Nanobody side chains at the surface of a DUF397 protein

The target, a DUF397 domain-containing protein from Actinoallomurus: MSEAMERMMLEAAEFHSACSVGGCVEVAITEVVAVRDSKAGPDGPVLWFTRAEWKDFVAAVQTGQFAID

The starting nanobody: EVQLVESGGGLVQAGDSLRLSCTASGRISRILVMAWFRQAPGKEREFVSVISGNGARTDYADSVRGRFSISADSAKNTVYLQMNSLKPEDTAVYYCAVMVLEYDGSGDRSRIYEHWGQGTQVTVSS

Computed backbone of the complex, before any changes:
Amino acid sequence: MSEAMERMMLEAAEFHSACSVGGCVEVAITEVVAVRDSKAGPDGPVLWFTRAEWKDFVAAVQTGQFAID
Amino acid sequence: EVQLVESGGGLVQAGDSLRLSCTASGRISRILVMAWFRQAPGKEREFVSVISGNGARTDYADSVRGRFSISADSAKNTVYLQMNSLKPEDTAVYYCAVMVLEYDGSGDRSRIYEHWGQGTQVTVSS
């Protein structure tokens, strides 16, 4: 997907990191959800999900399905 | 399955206008973004214009700003590119691209897909 189409998909939403140290999963939420690797830079690949898909993922995380001991 | 049908290309003279159309059909829940790209012989594909699915936001490449206008008819799932004051350097194959929420046939869940048209030739002679 082109940079121009990605900008339009994101609107004004910003990517937010899930951690306080470098090298994190970054997430932007608008009418859809964008996920990227902070280390890949602004030109790196972006994964796109629906809000419903993201909601299911968060629920699975909260129940421990992806827990790391 | 979503399908794109492009039309409106042709041979015109410098200074003329053309209107390109791209219609999306299929099991579309929502169109997120529609865009036009072009590729001239021996060159890489380049961005021309983009419109949000609700039609509220548009953007243009600098080379076409002020001459081209993108618009959409959401009732027809159609995007248009009005090309005015055409120049020989606008000669290219023009491609429509969309990002859509498309039903996958299970429950009421949709998935995000990217689709491209086959392209339509625009040739501008001096």

The site centers on a target helix bearing M5, M8 and M9, alongside the hydrophobic V32, W48 and F49 and the acidic E11, E31, E53 and D56. Numbering is sequential along each chain, with no antibody scheme. Every structure here, like every gain, loss or lack of change, is a computational estimate and not a measurement. Each candidate carries swaps in the nanobody and is compared with the best design so far, the parent sequence.

We begin with L to V at position 32, I to P at 51 and V to E at 98. The CDR1 residue L32 rests against target M9, E31 and V32, while I51 and V98 graze the helix. The candidate is expected to reduce affinity sharply, and no reliable pose emerges. Proline and a new charge may disturb the nanobody's fold.

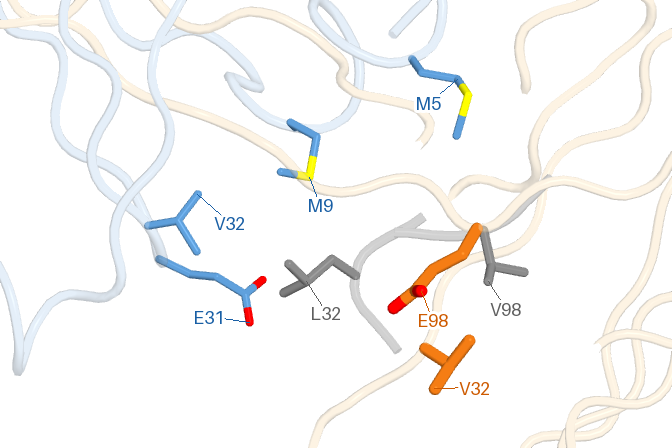
L to V at 32 and V to E at 98 are overlaid on the parent's pose, with old side chains gray, new ones orange and target M5, M9, E31 and V32 blue. Throughout, dashed lines are the polar contacts of just the one model drawn; only those that persist from model to model count as bonds in the text.

Next come R to I at position 57, R to H at 111 and E to L at 114. R57 in CDR2 lies on target M8; in CDR3, R111 forms a salt bridge with target E53 and E114 brushes M1. These swaps are expected to reduce affinity. I57 touches target M8 and E11, L114 meets M5, and H111 hydrogen-bonds to E53. The added packing may not repay the lost positive charge.

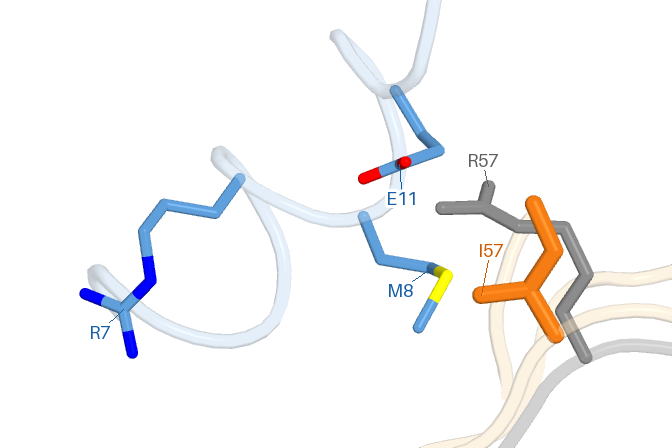
R to I at 57 is shown with target R7, M8 and E11.

Consider R to L at position 30, L to D at 32 and L to K at 101. R30 pairs with target E31, L32 covers M9, E31 and V32, and L101 skims T50. A large reduction in affinity is expected, and the complex cannot be placed with confidence. Removing a positive charge and adding a negative one beside target E31 is probably unfavorable.

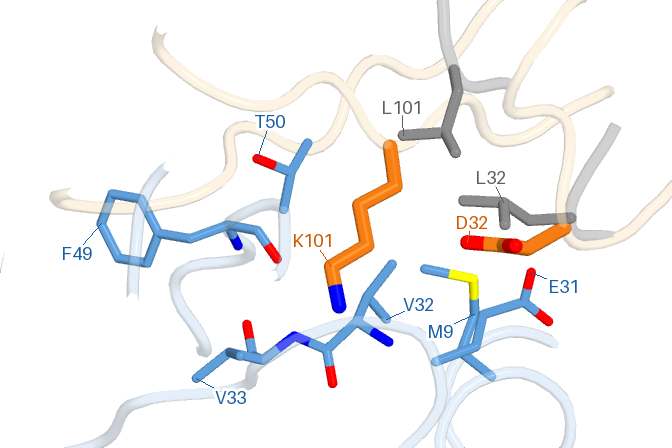
L to D at 32 and L to K at 101 are overlaid on the parent's pose near target M9, E31, V32 and T50.

Now take N to D at position 54, M to T at 99 and S to N at 110. N54 has no lasting contact, M99 in CDR3 touches target M1 and M9, and S110 grazes T50. This set is expected to enhance affinity and becomes the parent sequence. T99 keeps only target M9, while D54 and N110 add no contacts. Elsewhere, binder R57 gains a salt bridge with target E11, and binder L101 reaches target V32. The smaller threonine may let the loops settle closer, though no swap is tested alone.

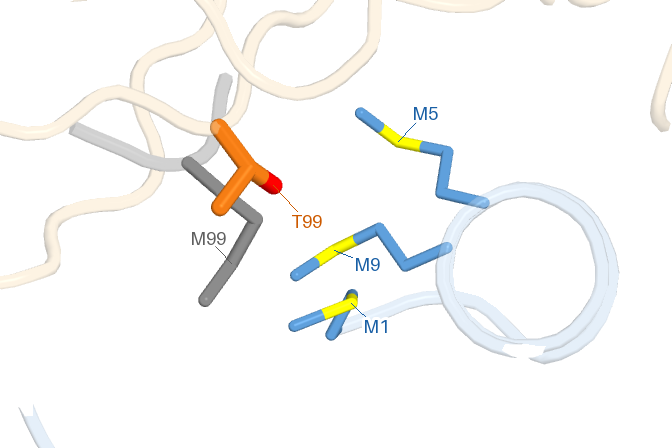
M to T at 99 is shown with target M1, M5 and M9.

Another candidate has L to N at position 32, S to T at 52 and E to L at 114. The old residues touch the target's M9, E31 and V32 patch, M8 and M1, respectively. Affinity is expected to fall steeply, with no dependable pose. Polar asparagine seems a poor replacement for leucine on a largely hydrophobic patch.

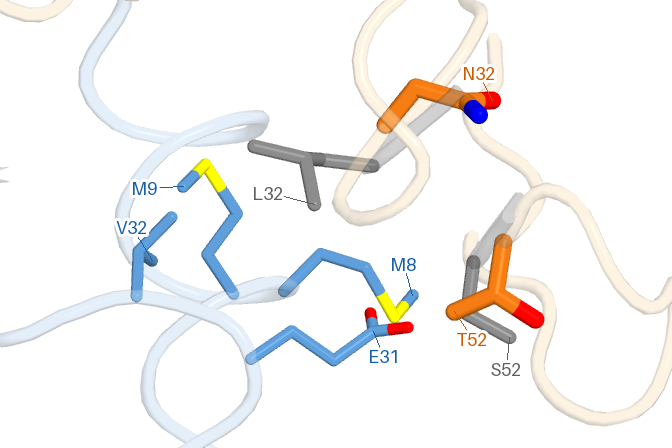
L to N at 32 and S to T at 52 are overlaid on the parent's pose near target M8, M9, E31 and V32.

We turn to V to P at position 33, T to P at 99 and E to D at 114. Binder V33 spans target M5, M8 and M9, T99 touches M9, and E114 touches M1. The combination is expected to reduce affinity greatly. Both prolines pack on the helix and D114 hydrogen-bonds to target S2, but binder R30 and L32 lose target E31, which binder S29 and I31 now touch. Proline's constrained backbone may reshape CDR1 and so break the salt bridge.

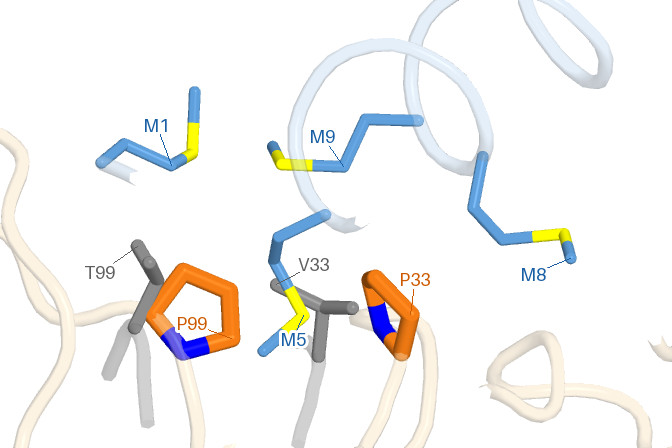
V to P at 33 and T to P at 99 are shown with target M1, M5, M8 and M9.

The next swaps are I to V at position 51, R to Q at 57 and A to L at 97. I51 grazes target M8, R57 lies on M8 and pairs with E11, and A97 touches M5. Reduced affinity is expected. Q57 reaches the same target residues without the salt bridge, and V51 and L97 keep their positions' contacts. Binder L32 loses target M9, and framework F37 loses S2 and M5, so the larger leucine may also push the helix away.

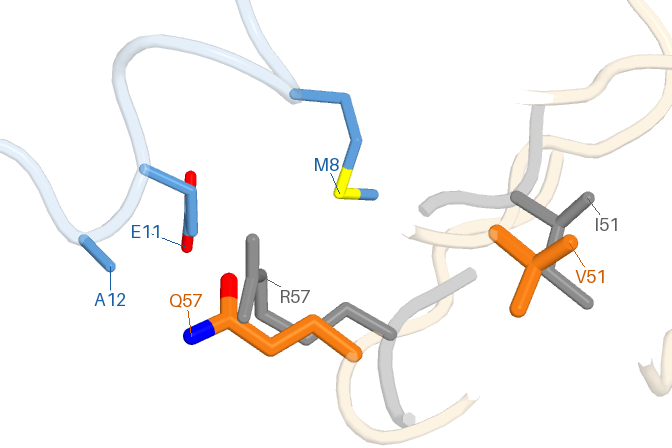
R to Q at 57 and I to V at 51 are shown with target M8, E11 and A12.

Then come L to M at position 32, S to Y at 52 and I to V at 112. L32 sits on its usual patch, S52 meets target M8, and I112 nestles against target V32, W48, F49 and T50. The swaps are expected to reduce affinity severely, leaving the pose undetermined. Tyrosine may crowd target M8, while valine may underfill isoleucine's place.

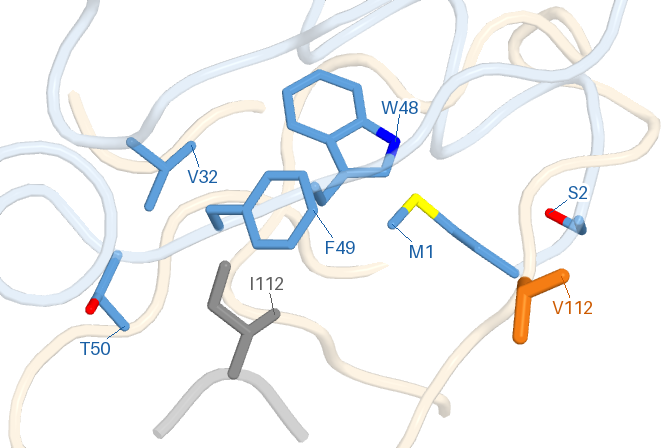
I to V at 112 is overlaid on the parent's pose near target V32, W48, F49 and T50.

Now consider A to P at position 35, S to Y at 52 and E to L at 114, where the old residues touch target M5, M8 and M1, respectively. The expected loss of affinity is large, and no credible pose appears. Crowding by tyrosine is again possible, as is distortion of a binder strand by proline.

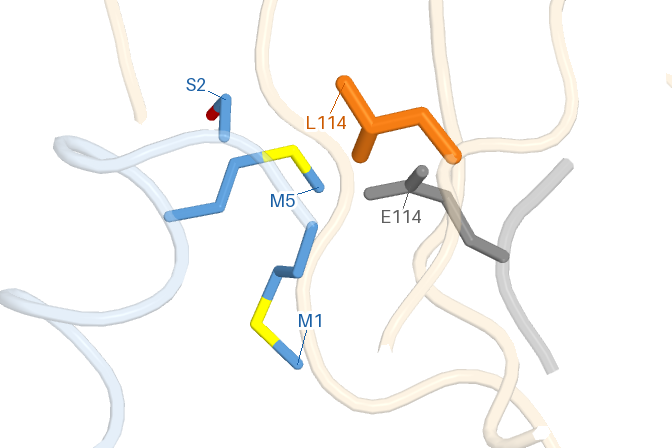
E to L at 114 is overlaid on the parent's pose near target M1, S2 and M5.

Within CDR3, take S to D at position 106, G to Y at 107 and Y to E at 113. None of the old residues holds a steady target contact. The candidate is expected to enhance affinity and is carried forward as the parent sequence. The new residues also stay clear of the target, while binder E114 trades packing on target M1 for a hydrogen bond to its backbone. An effect on loop shape is conceivable, but the contacts do not explain the gain.

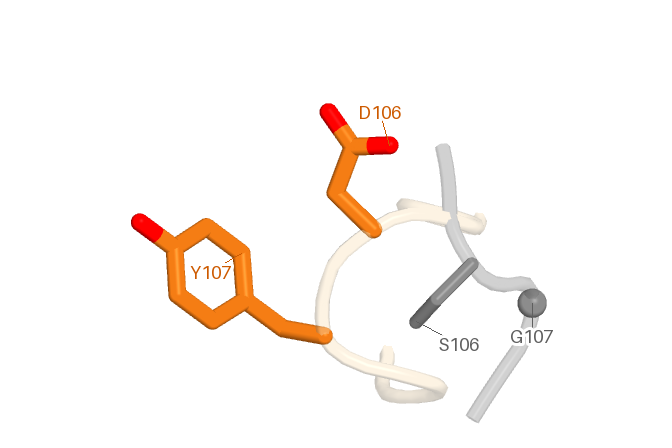
S to D at 106 and G to Y at 107 are shown, with no target residue near enough to draw.

Next are T to P at position 99, N to G at 110 and I to V at 112. T99 touches target M9, N110 skims T50, and I112 occupies the patch around W48. Together they are expected to reduce affinity drastically, and no trustworthy pose results. Altered backbone freedom and a shorter hydrophobic side chain may unsettle CDR3.

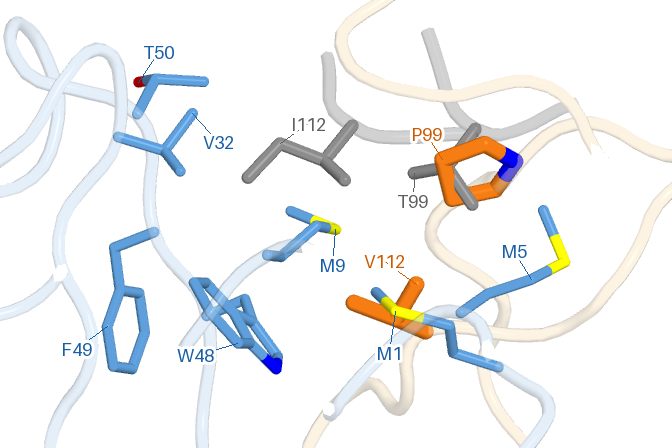
I to V at 112 and T to P at 99 are overlaid on the parent's pose near target M9, V32, W48 and F49.

Another set is R to I at position 57, T to M at 99 and N to S at 110. R57 now hydrogen-bonds to the backbone of target M8, besides packing on it and pairing with E11. T99 touches target M9 and N110 grazes T50. Affinity is expected to drop. I57 keeps only packing, and S110 still grazes target T50. Although M99 reaches target M1, M5 and M9, binder L32 loses M9 and binder F37 loses M5. Arginine's missing polar bonds and methionine's bulk could both contribute.

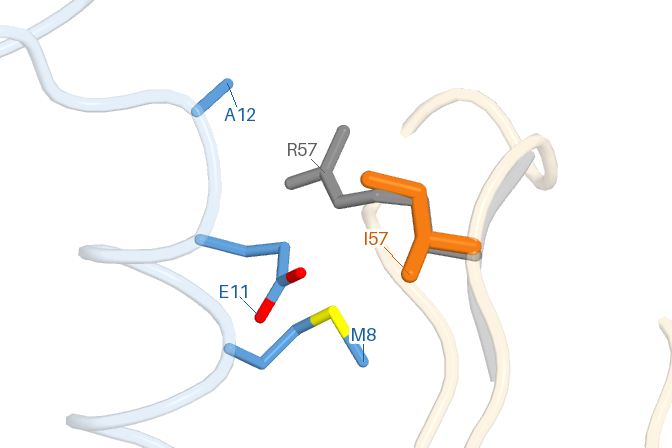
R to I at 57 is shown with target M8, E11 and A12.

Take T to G at position 58, R to F at 109 and R to P at 111. T58 brushes target M8, R109 forms a salt bridge with D56, and R111 by now only grazes T50. This is expected to reduce affinity markedly. G58 and P111 remain marginal contacts, F109 finds no partner, and binder E114 loses its hydrogen bond to target M1. Removing both arginines near the target's acidic E53 and D56 is a likely cause.

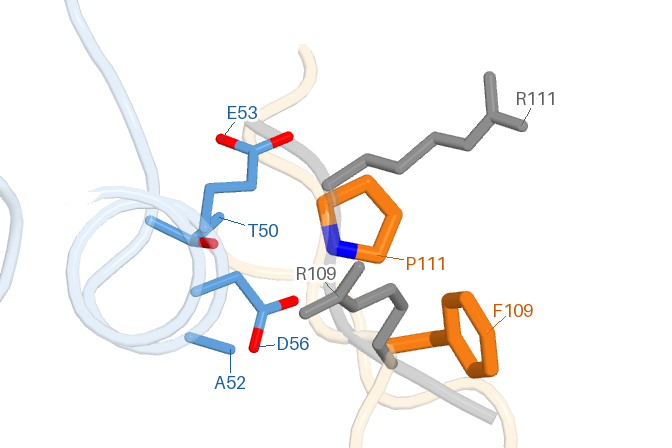
R to F at 109 and R to P at 111 are shown with target T50, A52, E53 and D56.

We move to T to P at position 99, R to G at 109 and I to V at 112, whose old residues engage target M9, D56 and the W48 patch, respectively. A steep reduction in affinity is expected. The pose shifts: G109 holds nothing, P99 touches target M5 and M9, and V112 moves to target S2, E6, M9 and W48. Binder R30 loses target E31. CDR3 may need its original anchors to keep the nanobody in register.

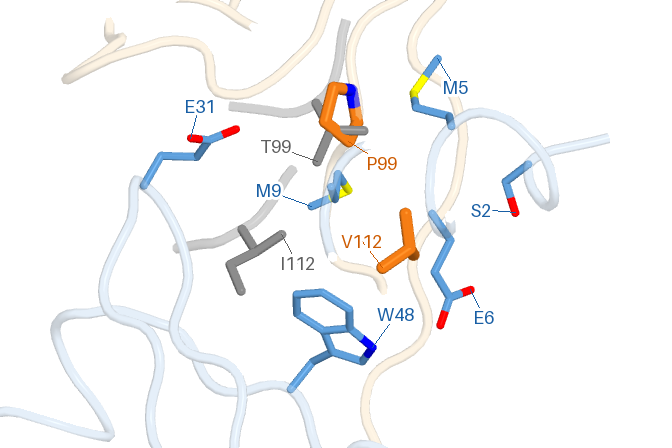
I to V at 112 and T to P at 99 are shown near target S2, M5, E6, M9 and W48, with the parent overlaid on the candidate's pose.

Consider L to Y at position 32, R to Q at 57 and R to L at 111. L32 covers target M9, E31 and V32, R57 holds M8 and E11, and R111 skims T50. The candidate is expected to reduce affinity greatly and yields no reliable pose. Tyrosine may fit leucine's space poorly, and glutamine cannot form the salt bridge.

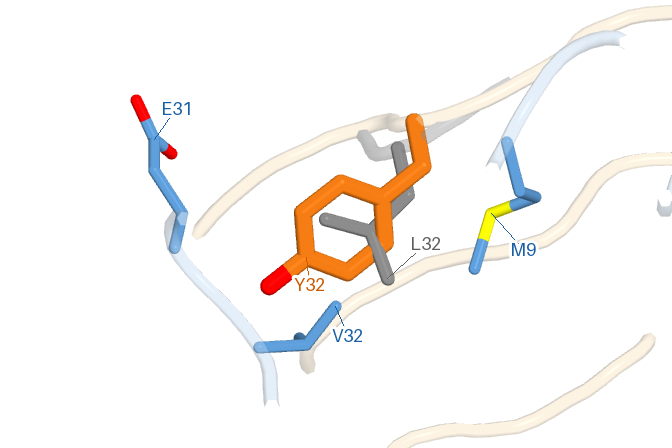
L to Y at 32 is overlaid on the parent's pose near target M9, E31 and V32.

Now take T to P at position 99, N to D at 110 and E to K at 113. T99 touches target M9, N110 grazes T50, and E113 has no steady partner. Affinity is expected to fall sharply, and the pose is unresolved. Every candidate with P99 fares much worse, which points to backbone strain, although proline never comes alone.

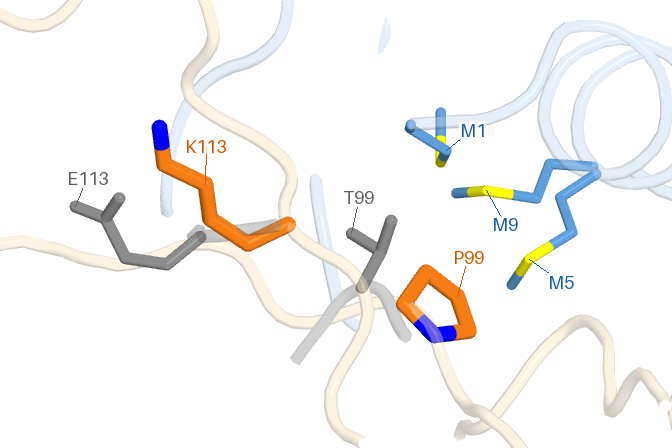
T to P at 99 and E to K at 113 are overlaid on the parent's pose near target M1, M5 and M9.

The best design carries D54, T99, D106, Y107, N110 and E113. It is expected to enhance affinity greatly over the start, and its interface is modelled with moderate confidence.

Its sequence: EVQLVESGGGLVQAGDSLRLSCTASGRISRILVMAWFRQAPGKEREFVSVISGDGARTDYADSVRGRFSISADSAKNTVYLQMNSLKPEDTAVYYCAVTVLEYDGDYDRNRIEEHWGQGTQVTVSS

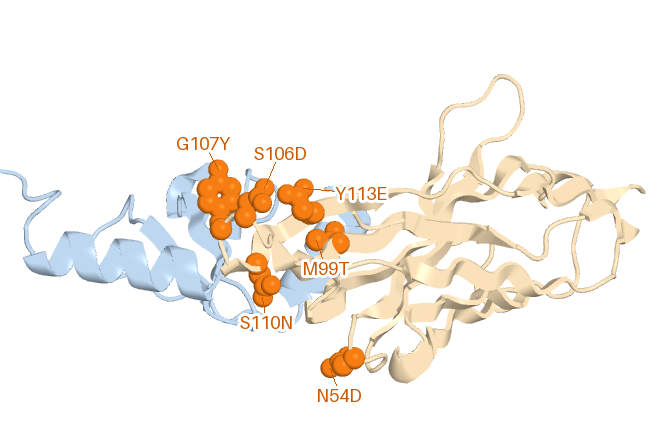
The whole complex has the target in pale blue, the nanobody in pale orange and side chains that differ from the start as orange spheres.

For this target, the predictions favor a close hydrophobic fit around the methionine-rich helix. Binder V33, F37, F47 and V50 line it, with compact side chains at 35, 52, 97 and 99. Leucine at binder position 32 links target M9 to V32, and isoleucine at 112 covers target V32, W48, F49 and T50. At the rim, the predictions favor arginines at 30, 57 and 109, facing target E31, E11 and D56, and glutamate at 114 by the target's N-terminus. They disfavor removing those charges, replacing L32, shortening I112, adding bulk at 52 or 97, and placing proline at the interface. Since the swaps always come in groups, each of these preferences remains an inference.